A nanobody against a DUF1858 domain

An aspartate on a loop, just ahead of a helix carrying two more aspartates and an arginine, marked the site studied here on a DUF1858 domain-containing protein from Paenibacillus. Every structure and binding outcome below was calculated, and none was measured.

Target sequence: MNKTLDLTKTVFDLCATDPEIIRIMQSLGFEQIANPVLLNTAGRIMTIPRGAKARGIDMDVIMDTFEREGYHVIGKEGNRNE

Starting nanobody: QVQLVETGGGLVQPGGSLRLSCTASGFTISNKGLTWYRQAPGKQRELVAVINSDENNKNYTDSVRGRFTISRDNTKNMVYLQMNSLKPEDTAVYYCNVARVKSWGQGTQVTVSS

A model of the two together, with the target as the first chain:
Amino acid sequence: MNKTLDLTKTVFDLCATDPEIIRIMQSLGFEQIANPVLLNTAGRIMTIPRGAKARGIDMDVIMDTFEREGYHVIGKEGNRNE
Amino acid sequence: QVQLVETGGGLVQPGGSLRLSCTASGFTISNKGLTWYRQAPGKQRELVAVINSDENNKNYTDSVRGRFTISRDNTKNMVYLQMNSLKPEDTAVYYCNVARVKSWGQGTQVTVSS
């Protein structure tokens, strides 16, 4: 279990560490995440929970999808487990 | 108690259409995201389509974009997958899943063969 998704990190940091996150996020509706200009600008201040809220994408769907891809999801202390 | 039942699968020729249905019982779907997955023999289960609690927020894996449509009917507690222009590569068991709900249904077999 060597894959971790830390929800407190920025989208840029997550994708820089693990490019597979880009593919998974695109399948969830984050179409612009593969654009390196946007990743290097907006992605440096955006977290997955903030991006999900802005786009109306349910965090529970995101977490379930990453867990099915083998990720251990952490950093959800400020989120309700619902 | 919580249950998901998939129906609507079958055998069709390439280019054909099917409409899958998923009935949820033991909970309401109105505030939840719903996902269709599929699993072909010898392959991992893969995401096909997602519809969020905001039903206008939908997404699809690239291989089905433009051919499949996910929808929901919160009053009937159902989610649907309309599959058009079916290809042999779409052959799989299709499962619906609801975020936060840990159970899987039996799935419904879709077979696309000439």
């Amino acid at each position: 279990m060597n894959k971790t998704l830390d929800l407190t990190k920025t989208v840029f940091d997550l994708c820089a560490t693990d490019p597979e996150i880009i593919r998974i996020m695109q399948s969830l509706g984050f179409e612009q995440i593969a654009n390196p200009v946007l990743l290097n600008t907006a992605g440096r201040i955006m977290t997955i929970p903030r991006g999900a809220k802005a786009r109306g994408i349910d965090m529970d769907v995101i977490m379930d999808t990453f867990e099915r891809e083998g990720y251990h999801v952490i950093g959800k202390e400020g989120n309700r487990n619902e | 108690q919580v249950q998901l039942v998939e129906t609507g699968g079958g055998l069709v020729q390439p280019g054909g259409s099917l409409r899958l249905s998923c009935t949820a019982s033991g909970f309401t779907i109105s505030n939840k995201g719903l996902t269709w997955y599929r699993q072909a023999p010898g392959k991992q289960r893969e995401l096909v389509a997602v519809i969020n609690s905001d039903e206008n927020n939908k997404n699809y894996t690239d291989s089905v974009r433009g051919r499949f449509t996910i929808s929901r009917d919160n009053t009937k507690n159902m989610v649907y997958l309309q599959m058009n222009s079916l290809k042999p590569e779409d052959t799989a068991v299709y499962y619906c899943n609801v975020a936060r709900v840990k159970s899987w249904g039996q799935g419904t077999q879709v077979t696309v063969s000439s």

Numbering runs sequentially along each chain, without an antibody scheme. All mutations were in the nanobody, and each design was built on and compared with the best so far, called the template.

The first design changed alanine 99 to glycine in CDR3. The starting nanobody had no reliable pose, so the alanine had no assignable contacts. Computed binding went down. The variant was equally unsettled, leaving no contacts to explain the drop.

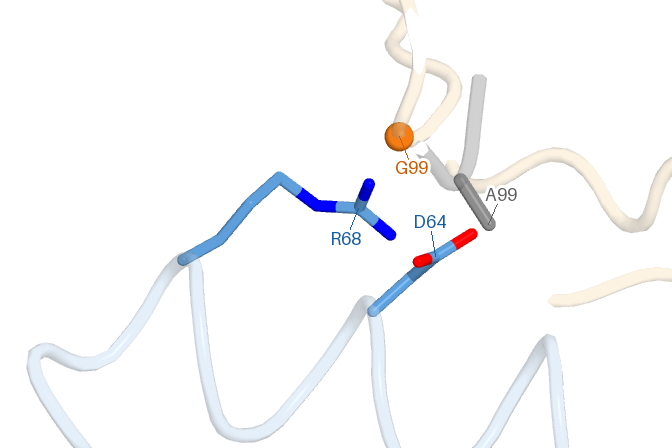
Alanine 99 to glycine, overlaid on the variant's pose near Asp64 and Arg68, with the old side chain gray, the new orange and target residues blue. These views use one predicted model apiece and draw its polar contacts as dashes; the description keeps to bonds found in a majority of the models.

Asparagine 52 to tyrosine altered CDR2, where the old residue likewise had no defined partners. Computed binding went up, and this became the template. Tyr52 packed against the target's Ile57, Asp58 and Val61 and hydrogen-bonded to its Leu28 backbone. A ring tipped with a hydroxyl probably suited this mix of hydrophobic surface and accessible main chain.

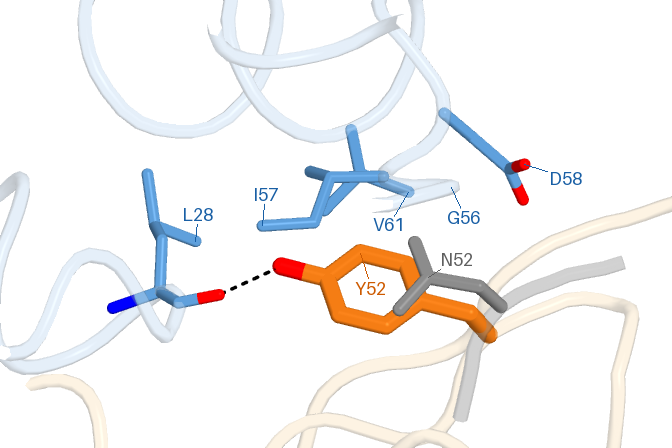
Asparagine 52 to tyrosine, with target Leu28, Ile57, Asp58 and Val61.

Tyrosine 52 to asparagine was then paired with valine 101 to isoleucine, at a CDR3 residue whose backbone bonded to target Arg68. Computed binding fell. Asn52 bonded to the target's Asp58 backbone but no longer reached Leu28 or Val61, while Ile101 only grazed Asp64 and Arg68. Either loss could have contributed.

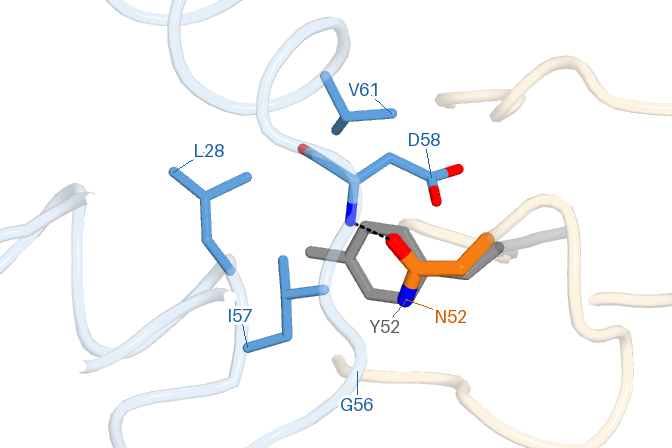
Tyrosine 52 to asparagine, with target Leu28, Ile57, Asp58 and Val61.

Another design combined tyrosine 52 to asparagine with alanine 99 to glutamate. In the template, Ala99 rested against target Asp64. Computed binding dropped sharply, and no dependable pose remained. Besides removing the ring, the pair put a negative charge near an aspartate, which may have been repulsive.

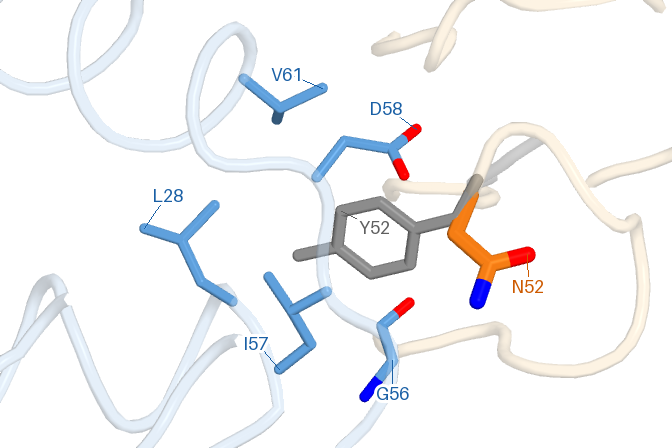
Tyrosine 52 to asparagine, overlaid on the template pose by target Leu28, Ile57 and Val61.

Tyrosine 52 to glycine came with asparagine 57 to tyrosine. The nanobody's Asn57, also in CDR2, had hydrogen-bonded to the backbone of target Arg55 and Gly56. Computed binding went far down, with no settled pose. Two side chains that recognized main chain were replaced together, so their shares could not be separated.

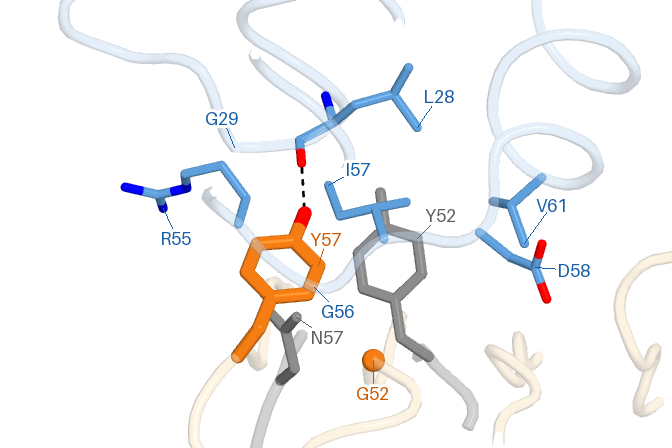
Tyrosine 52 to glycine and asparagine 57 to tyrosine, with target Leu28, Arg55, Gly56 and Ile57.

Tyrosine 52 to tryptophan, made alone, enlarged the ring lying on target Ile57 and Val61. The result was a steep fall in computed binding. No convincing pose emerged, perhaps because the indole could not reproduce tyrosine's fit and hydroxyl position.

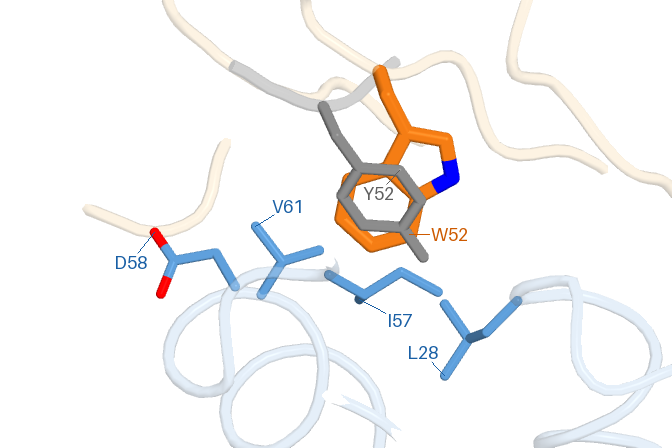
Tyrosine 52 to tryptophan, with target Leu28, Ile57, Asp58 and Val61.

Glycine 33 to lysine, at a CDR1 position that brushed target Asp58 and Val61, was joined to tyrosine 52 to valine. Computed binding went down heavily, and the pose became uncertain. Lysine may have lacked room despite the nearby acids, and valine lacked tyrosine's reach.

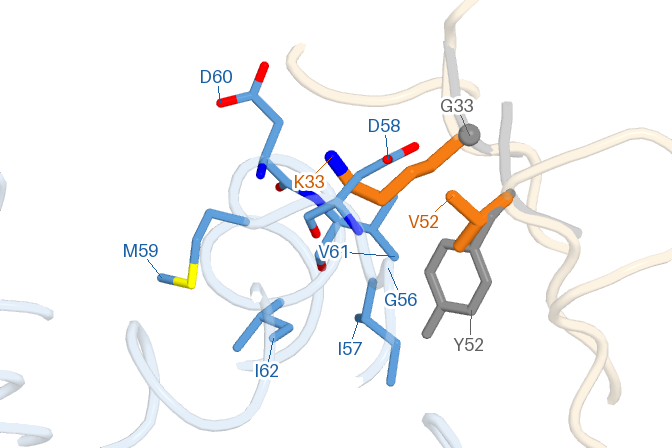
Glycine 33 to lysine and tyrosine 52 to valine, overlaid on the template pose by target Asp58 and Val61.

Tyrosine 52 to methionine and asparagine 57 to aspartate altered the residues bonded to the target backbone at Leu28, Arg55 and Gly56. A large decline in computed binding followed, without a trustworthy pose. Neither new side chain can donate a hydrogen bond to a carbonyl, a plausible reason.

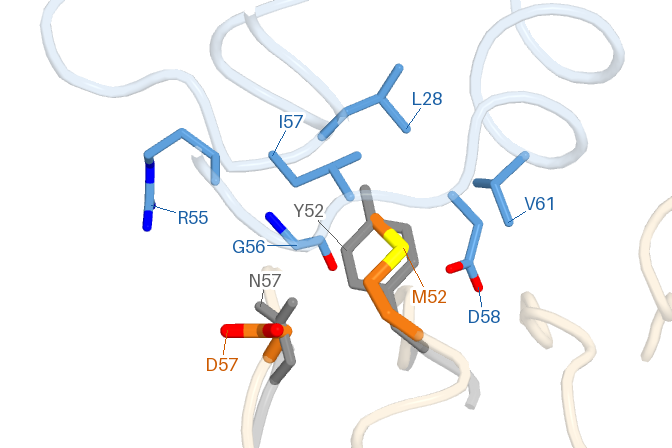
Tyrosine 52 to methionine and asparagine 57 to aspartate, with target Leu28, Arg55 and Gly56.

Serine 53 to lysine replaced a CDR2 residue that bonded to target Asp58 through both backbone and side chain. Computed binding stayed about level, and the template was kept. Lys53 packed against Asp58 without forming a salt bridge, apparently an even trade.

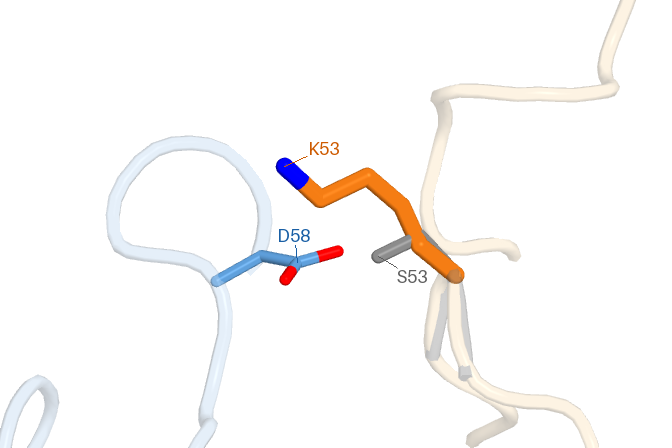
Serine 53 to lysine, with target Asp58.

Asparagine 59 to arginine was combined with alanine 99 to leucine, the latter beside target Asp64. The nanobody's Asn59, in CDR2, had bonded to the backbone of target Gln26 and Ser27 and lain against Ser27, Leu28 and Gly29. Computed binding decreased, and the pose was no longer secure. Either larger side chain might have crowded a close contact.

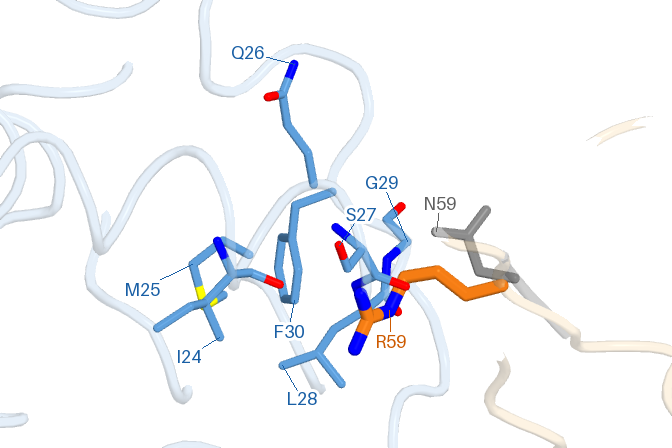
Asparagine 59 to arginine, overlaid on the template pose by target Gln26, Ser27, Leu28 and Gly29.

Serine 53 to lysine returned alongside alanine 99 to proline, at the residues touching target Asp58 and Asp64 respectively. Computed binding rose, and both mutations entered the template. Lys53 again lay on Asp58, while Pro99 spread across the target's Asp60, Val61 and Asp64. Since the lysine alone had been neutral, the proline was the likelier cause. Its compact ring covered more of the helix and may have stiffened CDR3.

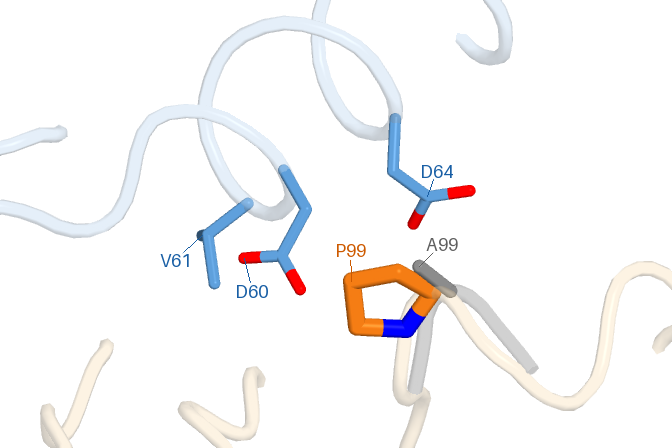
Alanine 99 to proline, with target Asp60, Val61 and Asp64.

Glycine 33 to alanine added a methyl group where the nanobody backbone now bonded to target Asp58. Computed binding went down steeply. That bond vanished, and Ala33 merely skimmed target Val61. The nanobody's Tyr52 and Lys53 came off Asp58, although its Leu47 and Thr61 found new contacts. Even a methyl seemed enough to displace the neighboring loop.

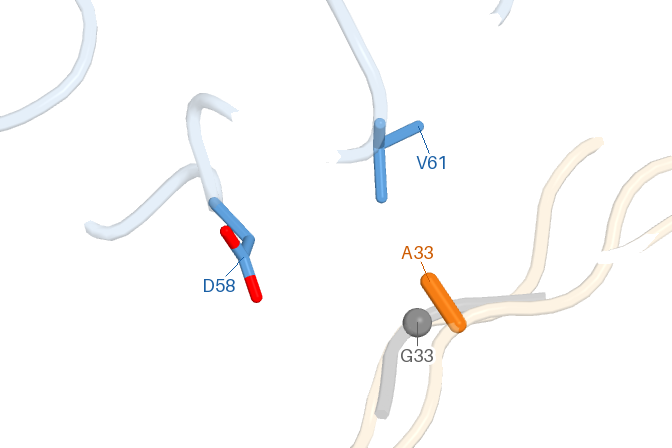
Glycine 33 to alanine, with target Asp58 and Val61.

Serine 103 to valine changed a CDR3 residue in faint contact with target Arg68. Computed binding declined. Val103 had no lasting partner, and the nanobody's Asn97 and Lys102 each lost a contact with Arg68, though Asn97 gained a bond to Asp64. The effect was probably indirect, through the shape of the loop.

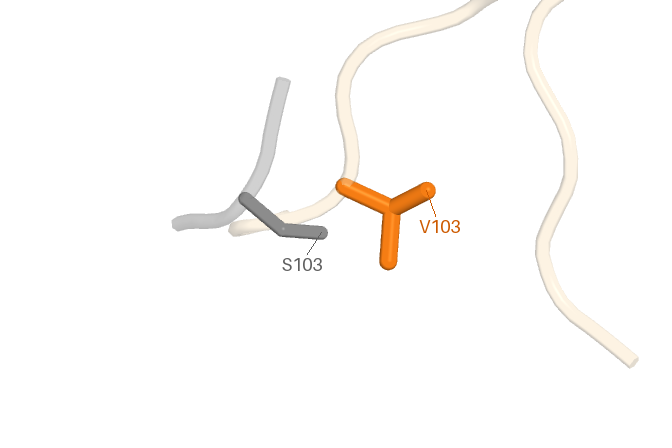
Serine 103 to valine, with no target residue near enough to draw.

Valine 101 to leucine was made at the residue whose backbone bonded to target Arg68. Up went computed binding, and the leucine was carried forward. That bond persisted, and the nanobody's Asn97 and the backbone of its Arg100 gained bonds to target Asp64. Its Lys102 gave up salt bridges to Asp64 and Glu67 and a backbone bond to Arg68. Leucine seemed to act by reseating CDR3, as it added no contact of its own.

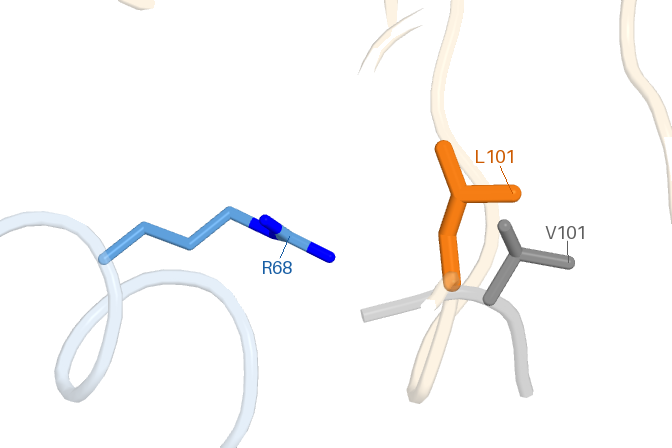
Valine 101 to leucine, with target Arg68.

Tyrosine 52 to histidine put a smaller, more polar ring at the contact with target Leu28, Ile57, Asp58 and Val61. Computed binding fell a long way. Yet His52 kept the packing and the Leu28 bond and added bonds to Asp58, while the nanobody's Asn59 traded its bond to target Gln26 for one to Glu31. These contacts did not explain so large a loss.

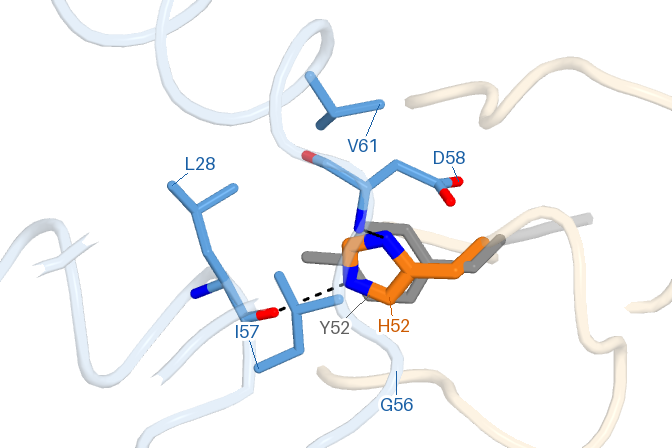
Tyrosine 52 to histidine, with target Leu28, Ile57, Asp58 and Val61.

Tyrosine 52 to phenylalanine removed only the hydroxyl, the group able to bond to the target's Leu28 backbone. Computed binding went down sharply. The ring still packed as before, but that bond was gone, as were those from the nanobody's Gly33 to Asp58 and its Asn97 and Arg100 to Asp64. Taken with histidine, this suggested that the site needed both the hydroxyl and the ring that positioned it.

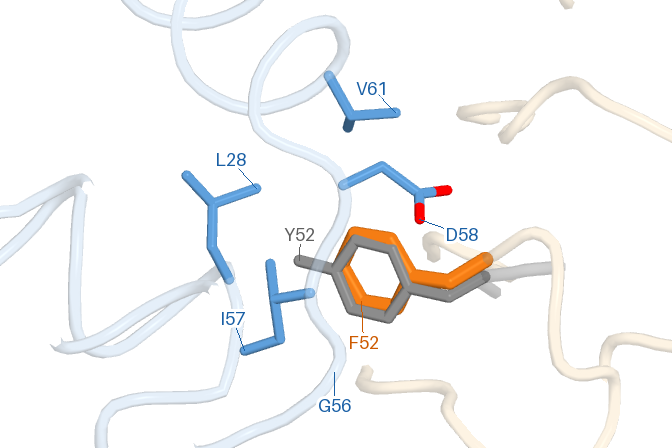
Tyrosine 52 to phenylalanine, with target Leu28, Ile57, Asp58 and Val61.

Arginine 100 to lysine kept the charge of a CDR3 residue whose backbone bonded to target Asp64. Computed binding was lower. Lys100 hardly met Asp64, and the nanobody's Gly33 and Asn97 lost their bonds to Asp58 and Asp64, though its Val98 gained one to Arg68. Arginine may have supported the loop in a way that charge alone could not.

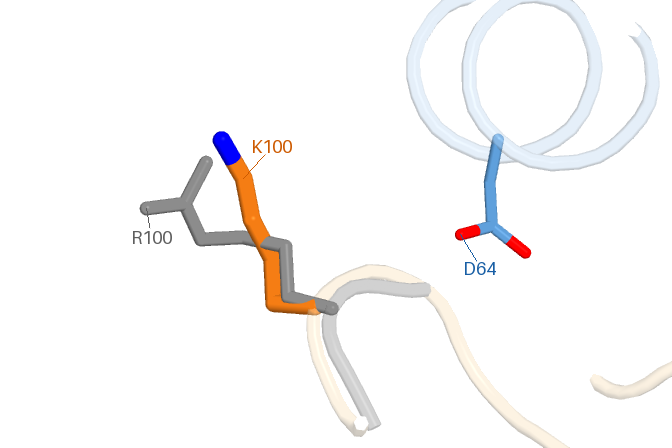
Arginine 100 to lysine, with target Asp64.

Asparagine 97 to tyrosine replaced a CDR3 amide that bonded to target Asp64 and Arg68 and packed on the latter. Computed binding went down. Tyr97 lay against both but bonded only to Asp64. The nanobody's Lys102 regained its salt bridges, while its Lys53, Pro99 and Arg100 each lost a contact. The small amide, both donor and acceptor, probably fitted this oppositely charged pair better.

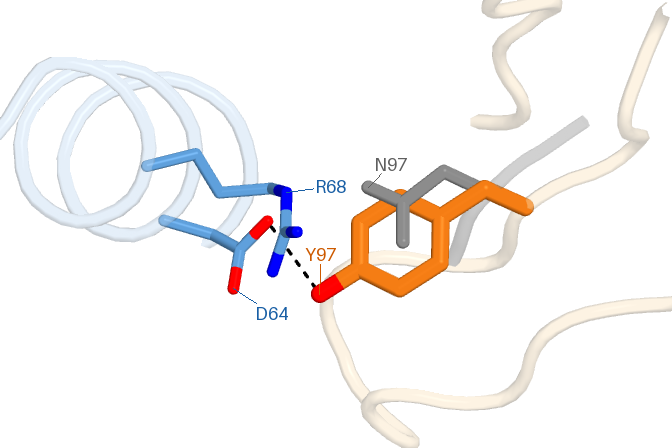
Asparagine 97 to tyrosine, with target Asp64 and Arg68.

Glycine 33 to aspartate and arginine 100 to tyrosine changed residues whose backbones bonded to target Asp58 and Asp64. Computed binding fell markedly, and no clear pose survived. Both mutations made the nanobody more negative opposite an acidic surface, and the aspartate may also have lacked room.

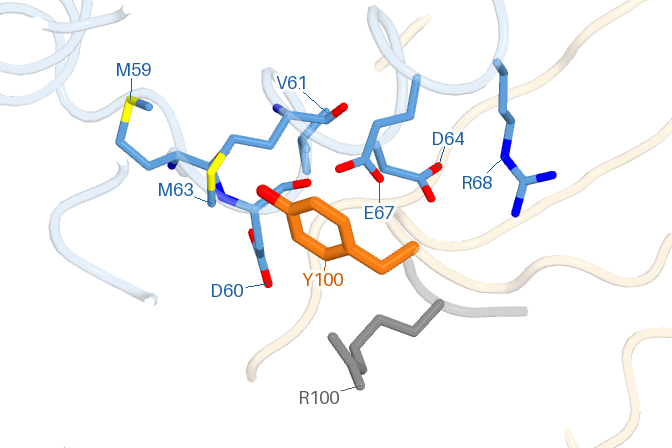
Glycine 33 to aspartate and arginine 100 to tyrosine, overlaid on the template pose by target Asp60, Val61 and Asp64.

The best design carried asparagine 52 to tyrosine, serine 53 to lysine, alanine 99 to proline and valine 101 to leucine. Its computed binding was far above that of the start, and its interface was predicted with moderate confidence.

Final nanobody: QVQLVETGGGLVQPGGSLRLSCTASGFTISNKGLTWYRQAPGKQRELVAVIYKDENNKNYTDSVRGRFTISRDNTKNMVYLQMNSLKPEDTAVYYCNVPRLKSWGQGTQVTVSS

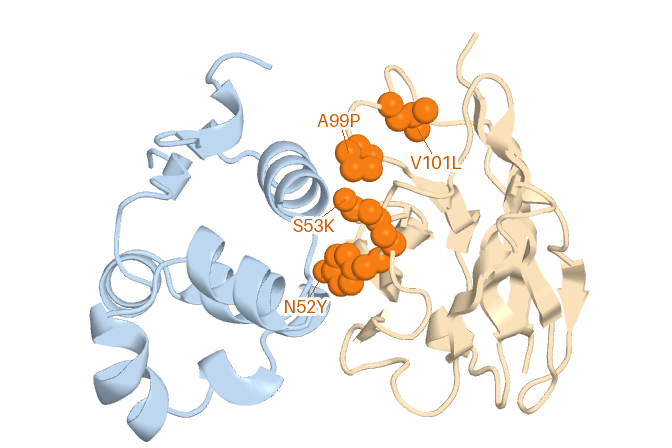
The final complex, with the target pale blue, the nanobody pale orange and the mutated side chains as orange spheres.

The predictions favored, above all, tyrosine at nanobody position 52, covering target Ile57 and Val61 while bonding to the Leu28 backbone. They favored glycine at 33, close to target Asp58, with serine or lysine acceptable at 53. The nanobody's Asn57 and Asn59 bonded to target main chain, although neither was tested alone. Along the target helix from Asp60 to Arg68, the preferred CDR3 had a small amide at 97, a compact proline at 99, arginine at 100, leucine at 101 and serine at 103. The nanobody's framework added untested packing, with Leu47 on target Leu28, and Tyr37 and Trp104 on Arg68.

The models argued against replacing Tyr52 even with a similar ring, against any side chain at 33 and, less firmly, against acidic residues facing the target's aspartates. Salt bridges and extra hydrogen bonds did not by themselves raise computed binding, which appeared to depend more on a close fit of the loops.